# Shaping a minibinder against a HigB family toxin

The surface covered by the binder was a patch of β-sheet with exposed hydrophobic side chains, bordered by a short polar helical turn and an asparagine-bearing loop. It belonged to a HigB family toxin from a bacterial type II toxin-antitoxin system.

Target sequence: MNIAGKNLLDEFKKKHADASKWIDNWVADVEGSTWKTPQDIKDKYRSVDFLSNNKVIFDVKGNRYRLEVVVAYNTGSVLVKRIGTHAEYDKWEN

The starting minibinder, 91 residues long: MPKIKFEEPLTEEEIEKAKKIVDEQVVFEIEAEEAEDLMNMQIRNFAKRNPEEKEVIVRIYRKEKEDEIEEFLVLLTPLTPVLLIIRYPKQ

Co-folded model of the target and the binder:
């Protein structure tokens, strides 16, 4: 998969150093993966939420943070939309 | 690698028809300065994902709203029609 919007991840790592290794591993995993269906994500990420409009929400560092992306399966693209604390996530519009 | 072929722009009627038949419809909301690079990335990646095809057909429609622009990107092979909507704010 190719990732757009990595600047949001880079900014988040500066504010939340404890997320940095998880984010780096996630980026490497996604870039090394070929996701063709939601099942391909489920096979690797047990705690992931699939929302309407191709939105996918990952748990970061257990329940501390949430990463929201948009996945285009037929173009192999992932757009990073938002990343935040659990408290911020509770206020996001879905 | 398939040849990338740009065809005539879409009409709104063609977009509404495309929404009913595409395998995937995705909306990307991004900053205006990133829209061109994202669009080019989608076209290039779609071609890479269809290496056995002779060509990929690209049709675009730019819709200008009050506060934002939507670029409708239709990517076609004989087997895989895809609609991407790249939405970004006006300057």
């Amino acid at each position: 998969m190719n990732i757009a919007g990595k600047n949001l991840l880079d900014e988040f790592k500066k504010k939340h150093a404890d997320a940095s290794k998880w984010i780096d591993n996630w980026v490497a995993d996604v870039e090394g993966s070929t996701w063709k269906t939601p099942q391909d994500i489920k096979d690797k990420y047990r705690s992931v939420d699939f929302l309407s409009n191709n939105k996918v929400i990952f748990d970061v560092k257990g329940n501390r943070y949430r990463l929201e992306v948009v996945v285009a399966y037929n173009t192999g693209s992932v757009l990073v939309k938002r990343i935040g604390t659990h408290a911020e996530y509770d206020k996001w519009e879905n | 690698m398939p040849k990338i072929k740009f065809e005539e722009p879409l009409t709104e009627e063609e977009i509404e028809k495309a929404k009913k038949i595409v395998d995937e419809q995705v909306v990307f909301e991004i900053e205006a300065e990133e829209a061109e690079d994202l669009m080019n990335m989608q076209i290039r990646n779609f071609a890479k994902r269809n290496p056995e095809e002779k060509e990929v057909i690209v049709r675009i429609y730019r819709k200008e709203k009050e506060d934002e622009i939507e670029e409708f990107l239709v990517l076609l092979t004989p087997l895989t029609p895809v609609l991407l909507i790249i939405r970004y704010p006006k300057q």

All structures and effects on binding were computed, not measured. Each round mutated the current lead, meaning the best design up to that point.

## 1. V27M, F28Y and N45D

In the starting binder, V27 grazed target V70, F28 lay against target V70, A72 and L79, and N45 hydrogen-bonded to target N2 and S77. The variant came out far behind in the prediction and could not be placed reliably. A hydroxyl on the hydrophobic patch or a charge between neutral partners may have been costly.

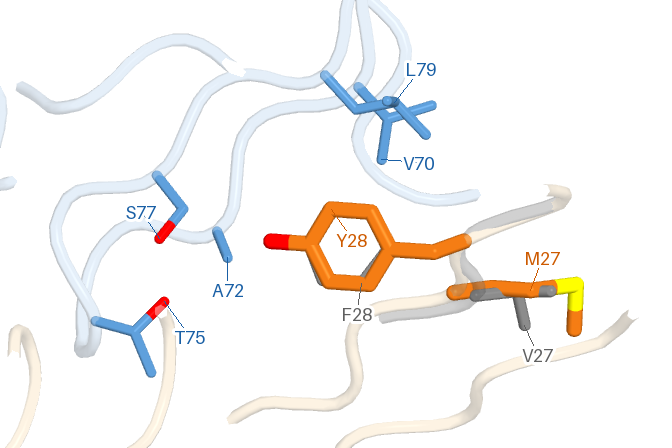
F28Y and V27M overlaid on the earlier pose near target V70, A72 and L79, with old side chains gray, new ones orange and target residues blue. These views use one predicted model apiece and draw its polar contacts as dashes; the description keeps to bonds found in a majority of the models.

## 2. I30V and Q42L

Binder loop residue I30 touched target L79, while Q42, on helix 2, hydrogen-bonded to target T75 and S77. This pair came out ahead in the prediction and became the current lead. V30 kept its contact, but L42 only brushed the glutamine's partners. Leucine may have been cheaper to desolvate, though the contacts did not explain the gain.

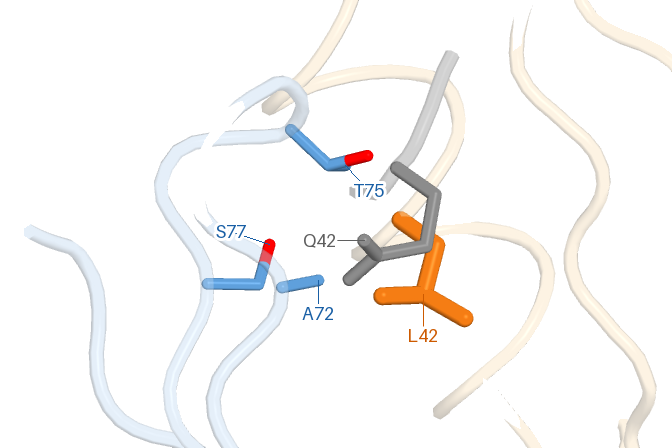
Q42L beside target A72, T75 and S77.

## 3. E24Q, V27H and L38Y

E24, on binder strand 2, hydrogen-bonded to target N54 and the backbone of Y73 and N74. V27 skimmed target N53 and V70, and L38 skimmed target A4. The prediction put the variant far behind, with no dependable pose. Glutamine may have been a poorer hydrogen-bond acceptor than the carboxylate.

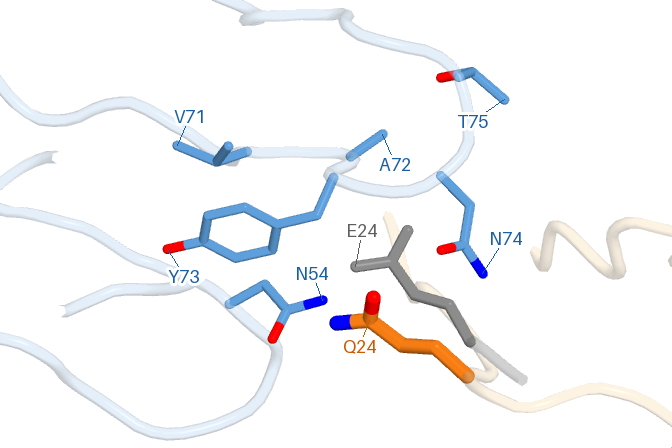
E24Q near target N54, Y73 and N74.

## 4. V27I and V74K

Binder V27 lay at the rim of the interface, and V74, on strand 4, had no lasting target contact. The pair came out far behind in the prediction, its placement uncertain. Contacts offered no explanation, though lysine might have disturbed the binder's own fold.

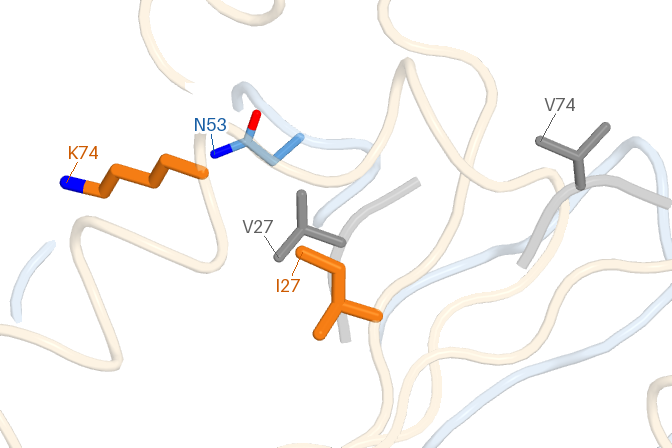
V27I and V74K, with target N53.

## 5. V26W and T80Q

Binder V26 rested on target N54 and A72, and loop residue T80 on target N74. In the prediction this design fell far behind and found no settled pose. Tryptophan may have been too bulky for the valine's place.

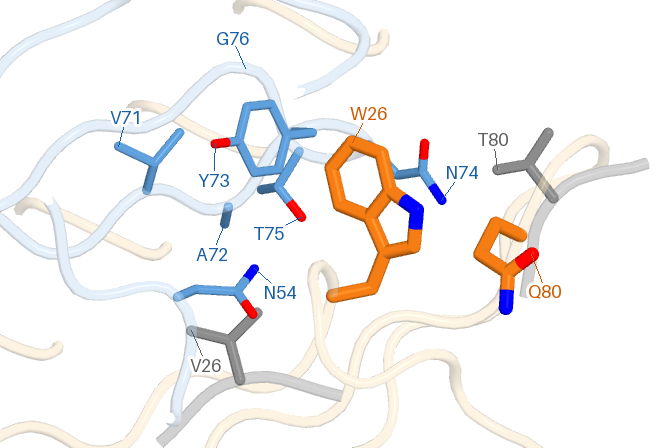
V26W and T80Q overlaid on the earlier pose near target N54, A72 and N74.

## 6. V26M and R49Q

V26 touched target N54 and A72, while binder R49 reached from helix 2 to the backbone of target W35 and Y73. The variant came out far behind in the prediction, without a convincing pose. Arginine suits backbone carbonyls, and the shorter glutamine perhaps could not reach them.

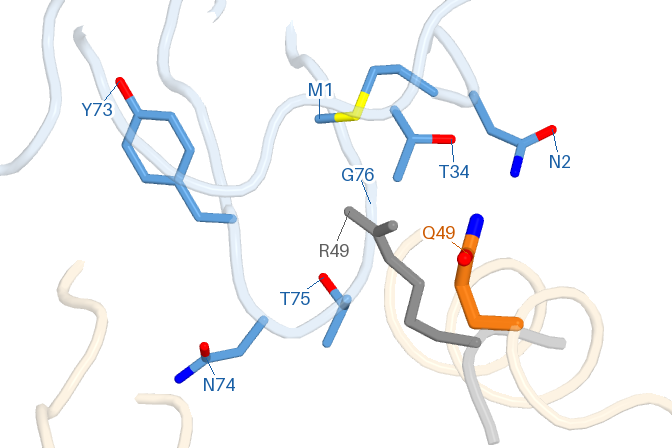
R49Q near target T34, Y73 and G76.

## 7. E24R, F28I and L42F

Binder E24 held the target's helical turn, F28 covered target V70 and L79, and L42 grazed target T75 and S77. Together the mutations landed far behind in the prediction. No reliable complex emerged, and reversing the charge at position 24 was one plausible cause.

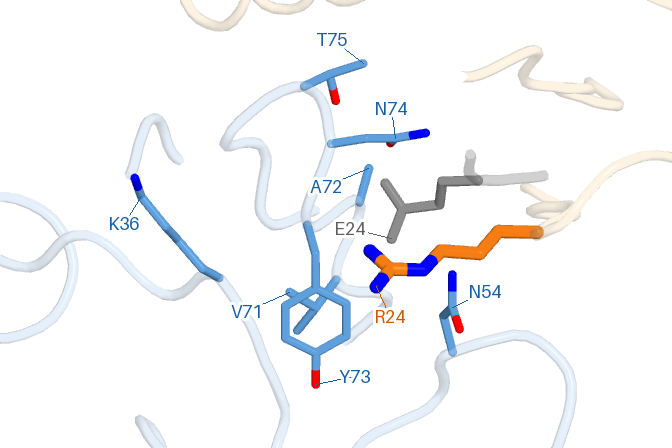
E24R near target K36, N54, Y73 and N74.

## 8. E16K, L42Q and L84F

E16, on binder helix 1, had no stable target partner. L42 lightly touched target T75 and S77, as L84 on strand 5 did target A72 and T75. The result was far behind in the prediction. Q42 regained its hydrogen bonds and F84 packed against both of the leucine's neighbours, but binder R49 lost target W35 and G76. That loss, or the surface charge reversal, may have outweighed the additions.

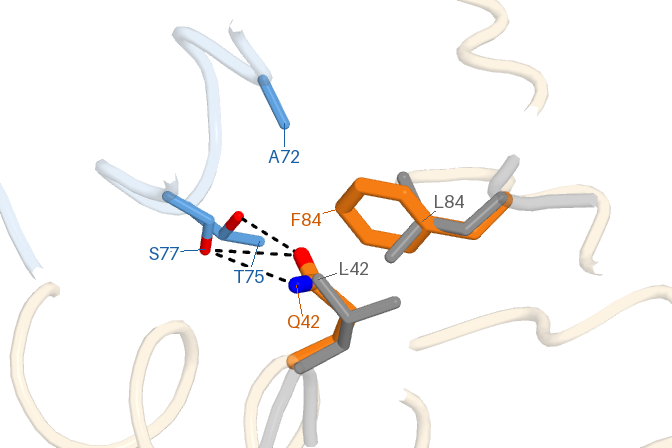
L42Q and L84F beside target A72, T75 and S77.

## 9. E24V, F28L and F46Q

Binder E24 bonded to the target's turn, F28 sat on target V70 and L79, and F46 leaned on target T75. The prediction left this variant far behind and its pose unresolved. Valine cannot make side-chain hydrogen bonds, and removing two rings probably thinned the packing too.

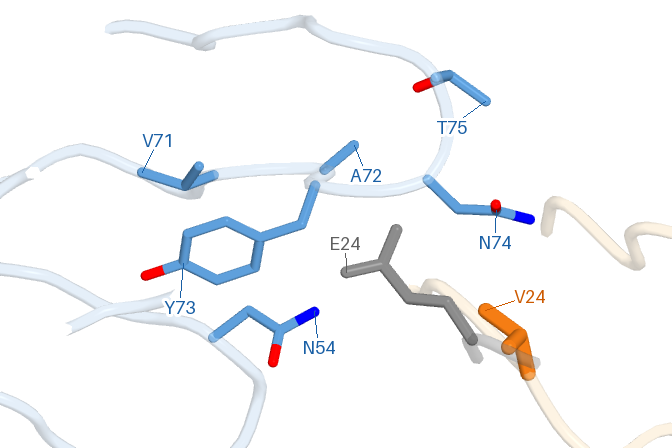
E24V near target N54, Y73 and N74.

## 10. L79K, V82S and L84Y

The binder's L79 sat in a loop without a steady target partner. On strand 5, V82 grazed target N74 and T75, and L84 grazed target A72 and T75. This design came out far ahead in the prediction and became the current lead.

S82 hydrogen-bonded to target N74, and Y84 packed against target A72 and T75, while K79 stayed free of the target. Binder D23 and F46 also engaged N74, although E29 lost its salt bridge to target K81. Better enclosure of the polar turn probably helped, but no single mutation could be credited.

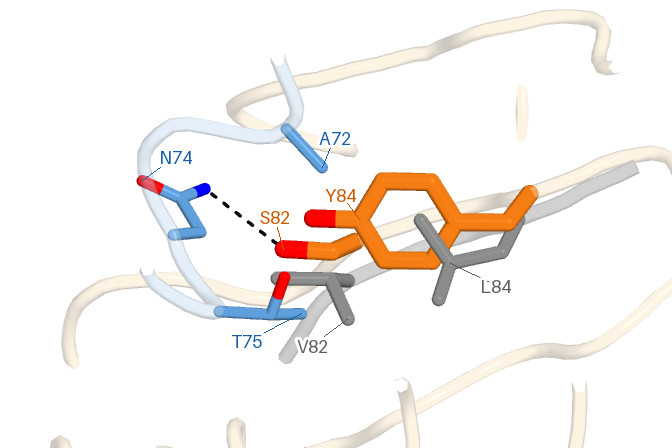
L84Y and V82S beside target A72, N74 and T75.

## 11. F28W and F46S

In the new lead, F28 covered target V70, A72 and L79, and F46 lay on target N74 and T75. Replacing both put the design far behind in the prediction. W28 missed A72, S46 scarcely reached T75, and binder L42 also lost its packing there, suggesting that the turn had become less well covered.

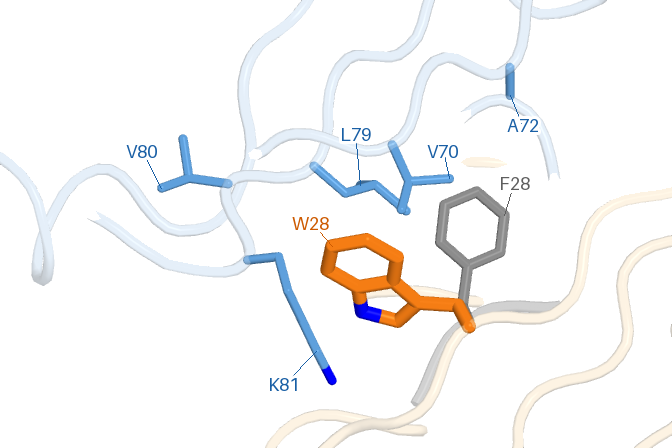
F28W near target V70, A72 and L79.

## 12. L42Q and Y84F

Binder L42 and Y84 both packed against target T75, with Y84 also on target A72. The variant came out far behind in the prediction. Q42 bonded to target T75 and S77 and F84 kept the ring contacts, but binder V27 lost its backbone bond to target N53. As in round 8, added hydrogen bonds did not ensure a gain, perhaps because the binder shifted.

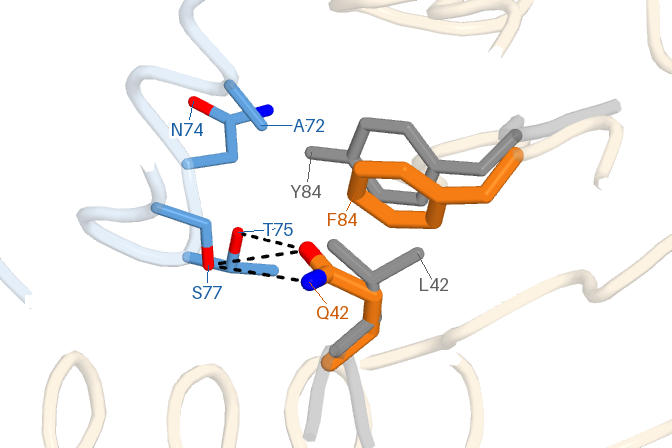
L42Q and Y84F beside target A72, N74, T75 and S77.

## 13. F28W, L42T and Y84S

Binder F28 occupied the hydrophobic patch, while L42 and Y84 flanked target T75. The prediction placed the trio far behind. W28 extended to target S77 and T42 retained T75, but S84 made no lasting contact. Losing the ring was a likely cost, though tryptophan could have contributed.

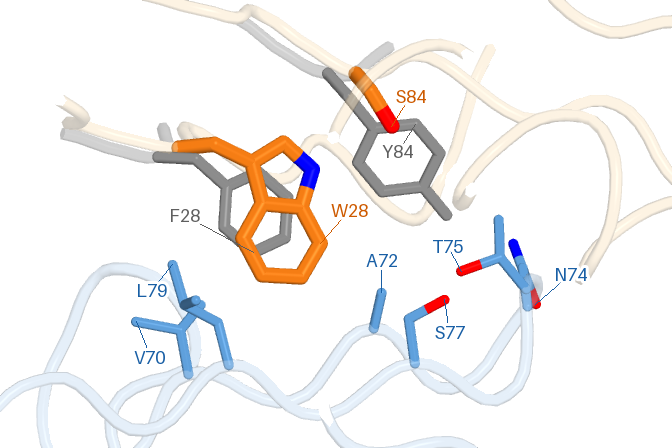
F28W and Y84S near target V70, A72, T75 and L79.

## 14. L42Y and Y84N

Both original binder residues touched target T75, and Y84 also covered target A72. This pair finished far behind in the prediction. Y42 packed against target T75 and S77, N84 made only glancing contact, and binder D23 and F46 let go of target N74. A ring at 42 apparently could not replace one at 84.

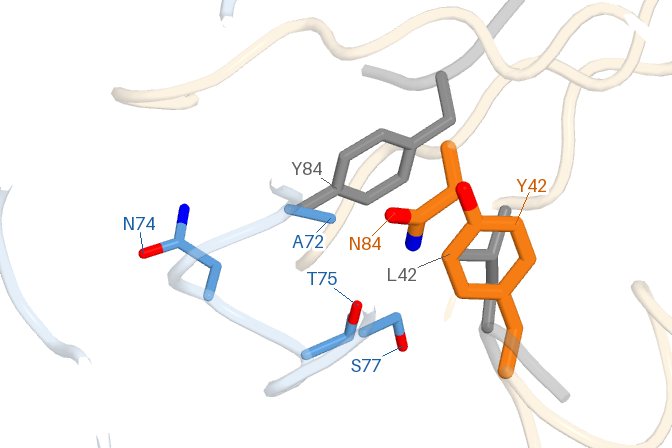
L42Y and Y84N beside target A72, N74, T75 and S77.

## 15. E24N, E29M and T80Q

Binder E24 bridged target N54 and the turn, E29's backbone bonded to target K81, and T80 touched target N74. The variant came out far behind in the prediction, with no trustworthy pose. Asparagine, shorter and neutral, may have failed to span the glutamate's partners.

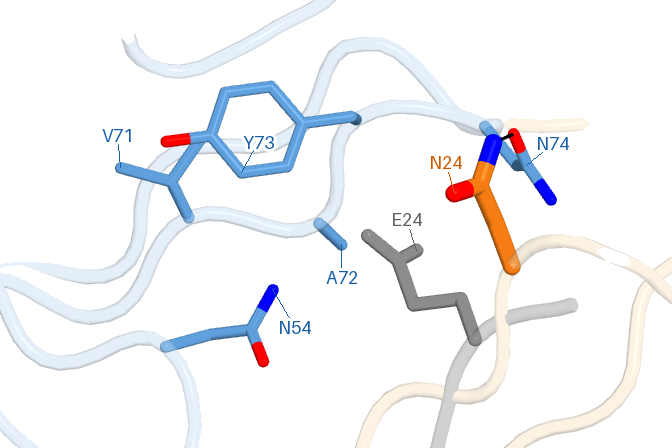
E24N near target N54, Y73 and N74.

## 16. D23Q, V27Q and N45H

Binder D23 hydrogen-bonded to target N74, V27's backbone to target N53, and N45 to target N2 and S77. In the prediction the design dropped far behind and lacked a clear placement. Histidine may have fitted poorly where a small amide had linked two target strands.

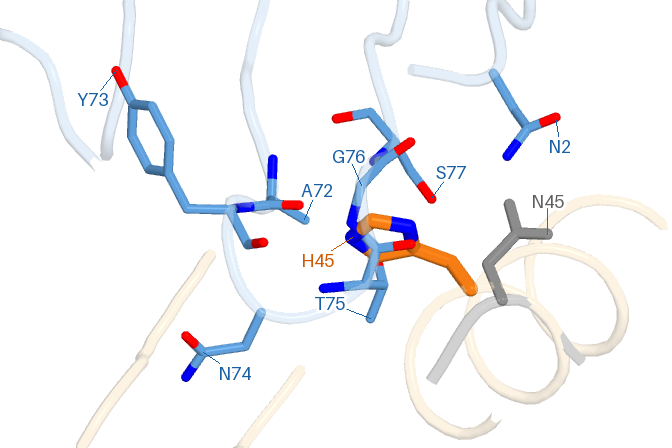
N45H overlaid on the earlier pose near target N2, T75 and S77.

## 17. E24M and F28T

Binder E24 gripped the target's turn, and F28 its hydrophobic patch. These mutations came out far behind in the prediction. The pose was uncertain, plausibly because strand 2 had given up both a carboxylate and a broad packing surface.

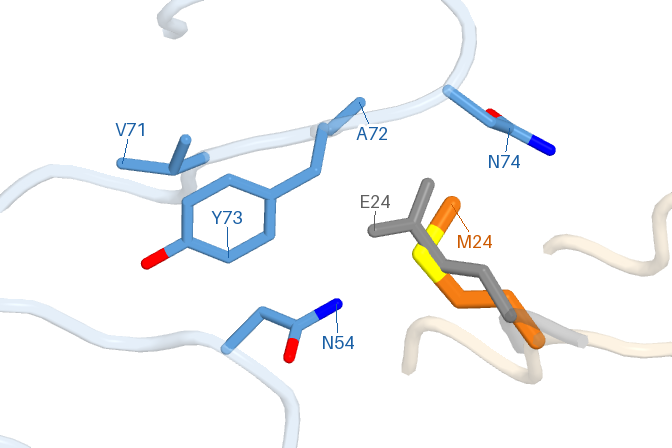
E24M near target N54, Y73 and N74.

## 18. V27S and E29W

Binder V27 and E29 bonded through their backbones to target N53 and K81, respectively. The prediction had this pair far behind. S27 kept its bond, whereas W29 had no steady target contact. Tryptophan may have displaced the strand's end, or serine may have made the strand less stable.

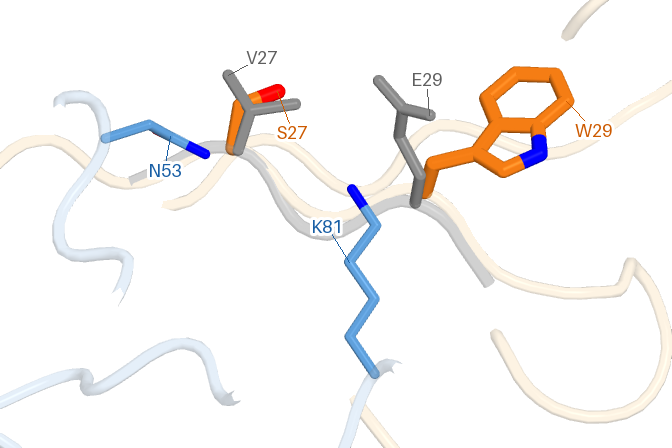
V27S and E29W with target N53 and K81.

## What this target wanted

The best design came from round 10 and carried I30V, Q42L, L79K, V82S and L84Y. It came out far ahead of the start in the prediction, with a confidently modelled interface.

Final sequence: MPKIKFEEPLTEEEIEKAKKIVDEQVVFEVEAEEAEDLMNMLIRNFAKRNPEEKEVIVRIYRKEKEDEIEEFLVLLTPKTPSLYIIRYPKQ

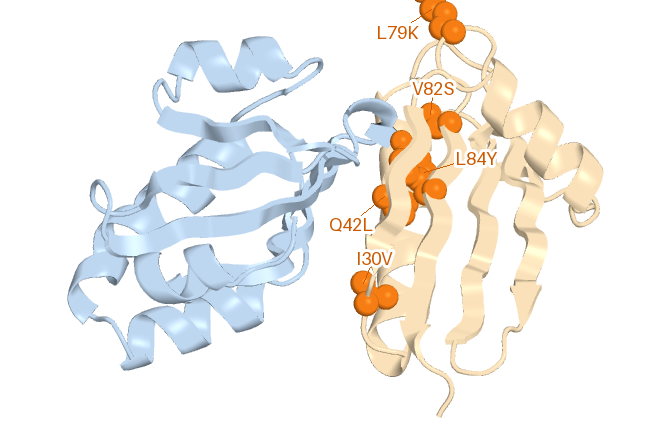
The final complex, with the target pale blue, the binder pale orange and side chains changed from the start as orange spheres.

The predictions favored a binder that surrounded the target's Y73–T75 turn. Binder E24 supplied a carboxylate for its backbone, D23 and S82 offered short polar partners to target N74, and L42, F46 and Y84 gave target T75 a hydrophobic and aromatic cover. Beside the turn, they favored phenylalanine at binder position 28 over target V70, A72 and L79, a small amide at 45 for target N2 and S77, and arginine at 49 to reach the target backbone.

They disfavored variants that replaced binder E24 or F28, enlarged V26, substituted V27, or traded the rings at 46 and 84 for smaller polar groups. Because mutations always came in combination, these preferences for individual positions remained inferences.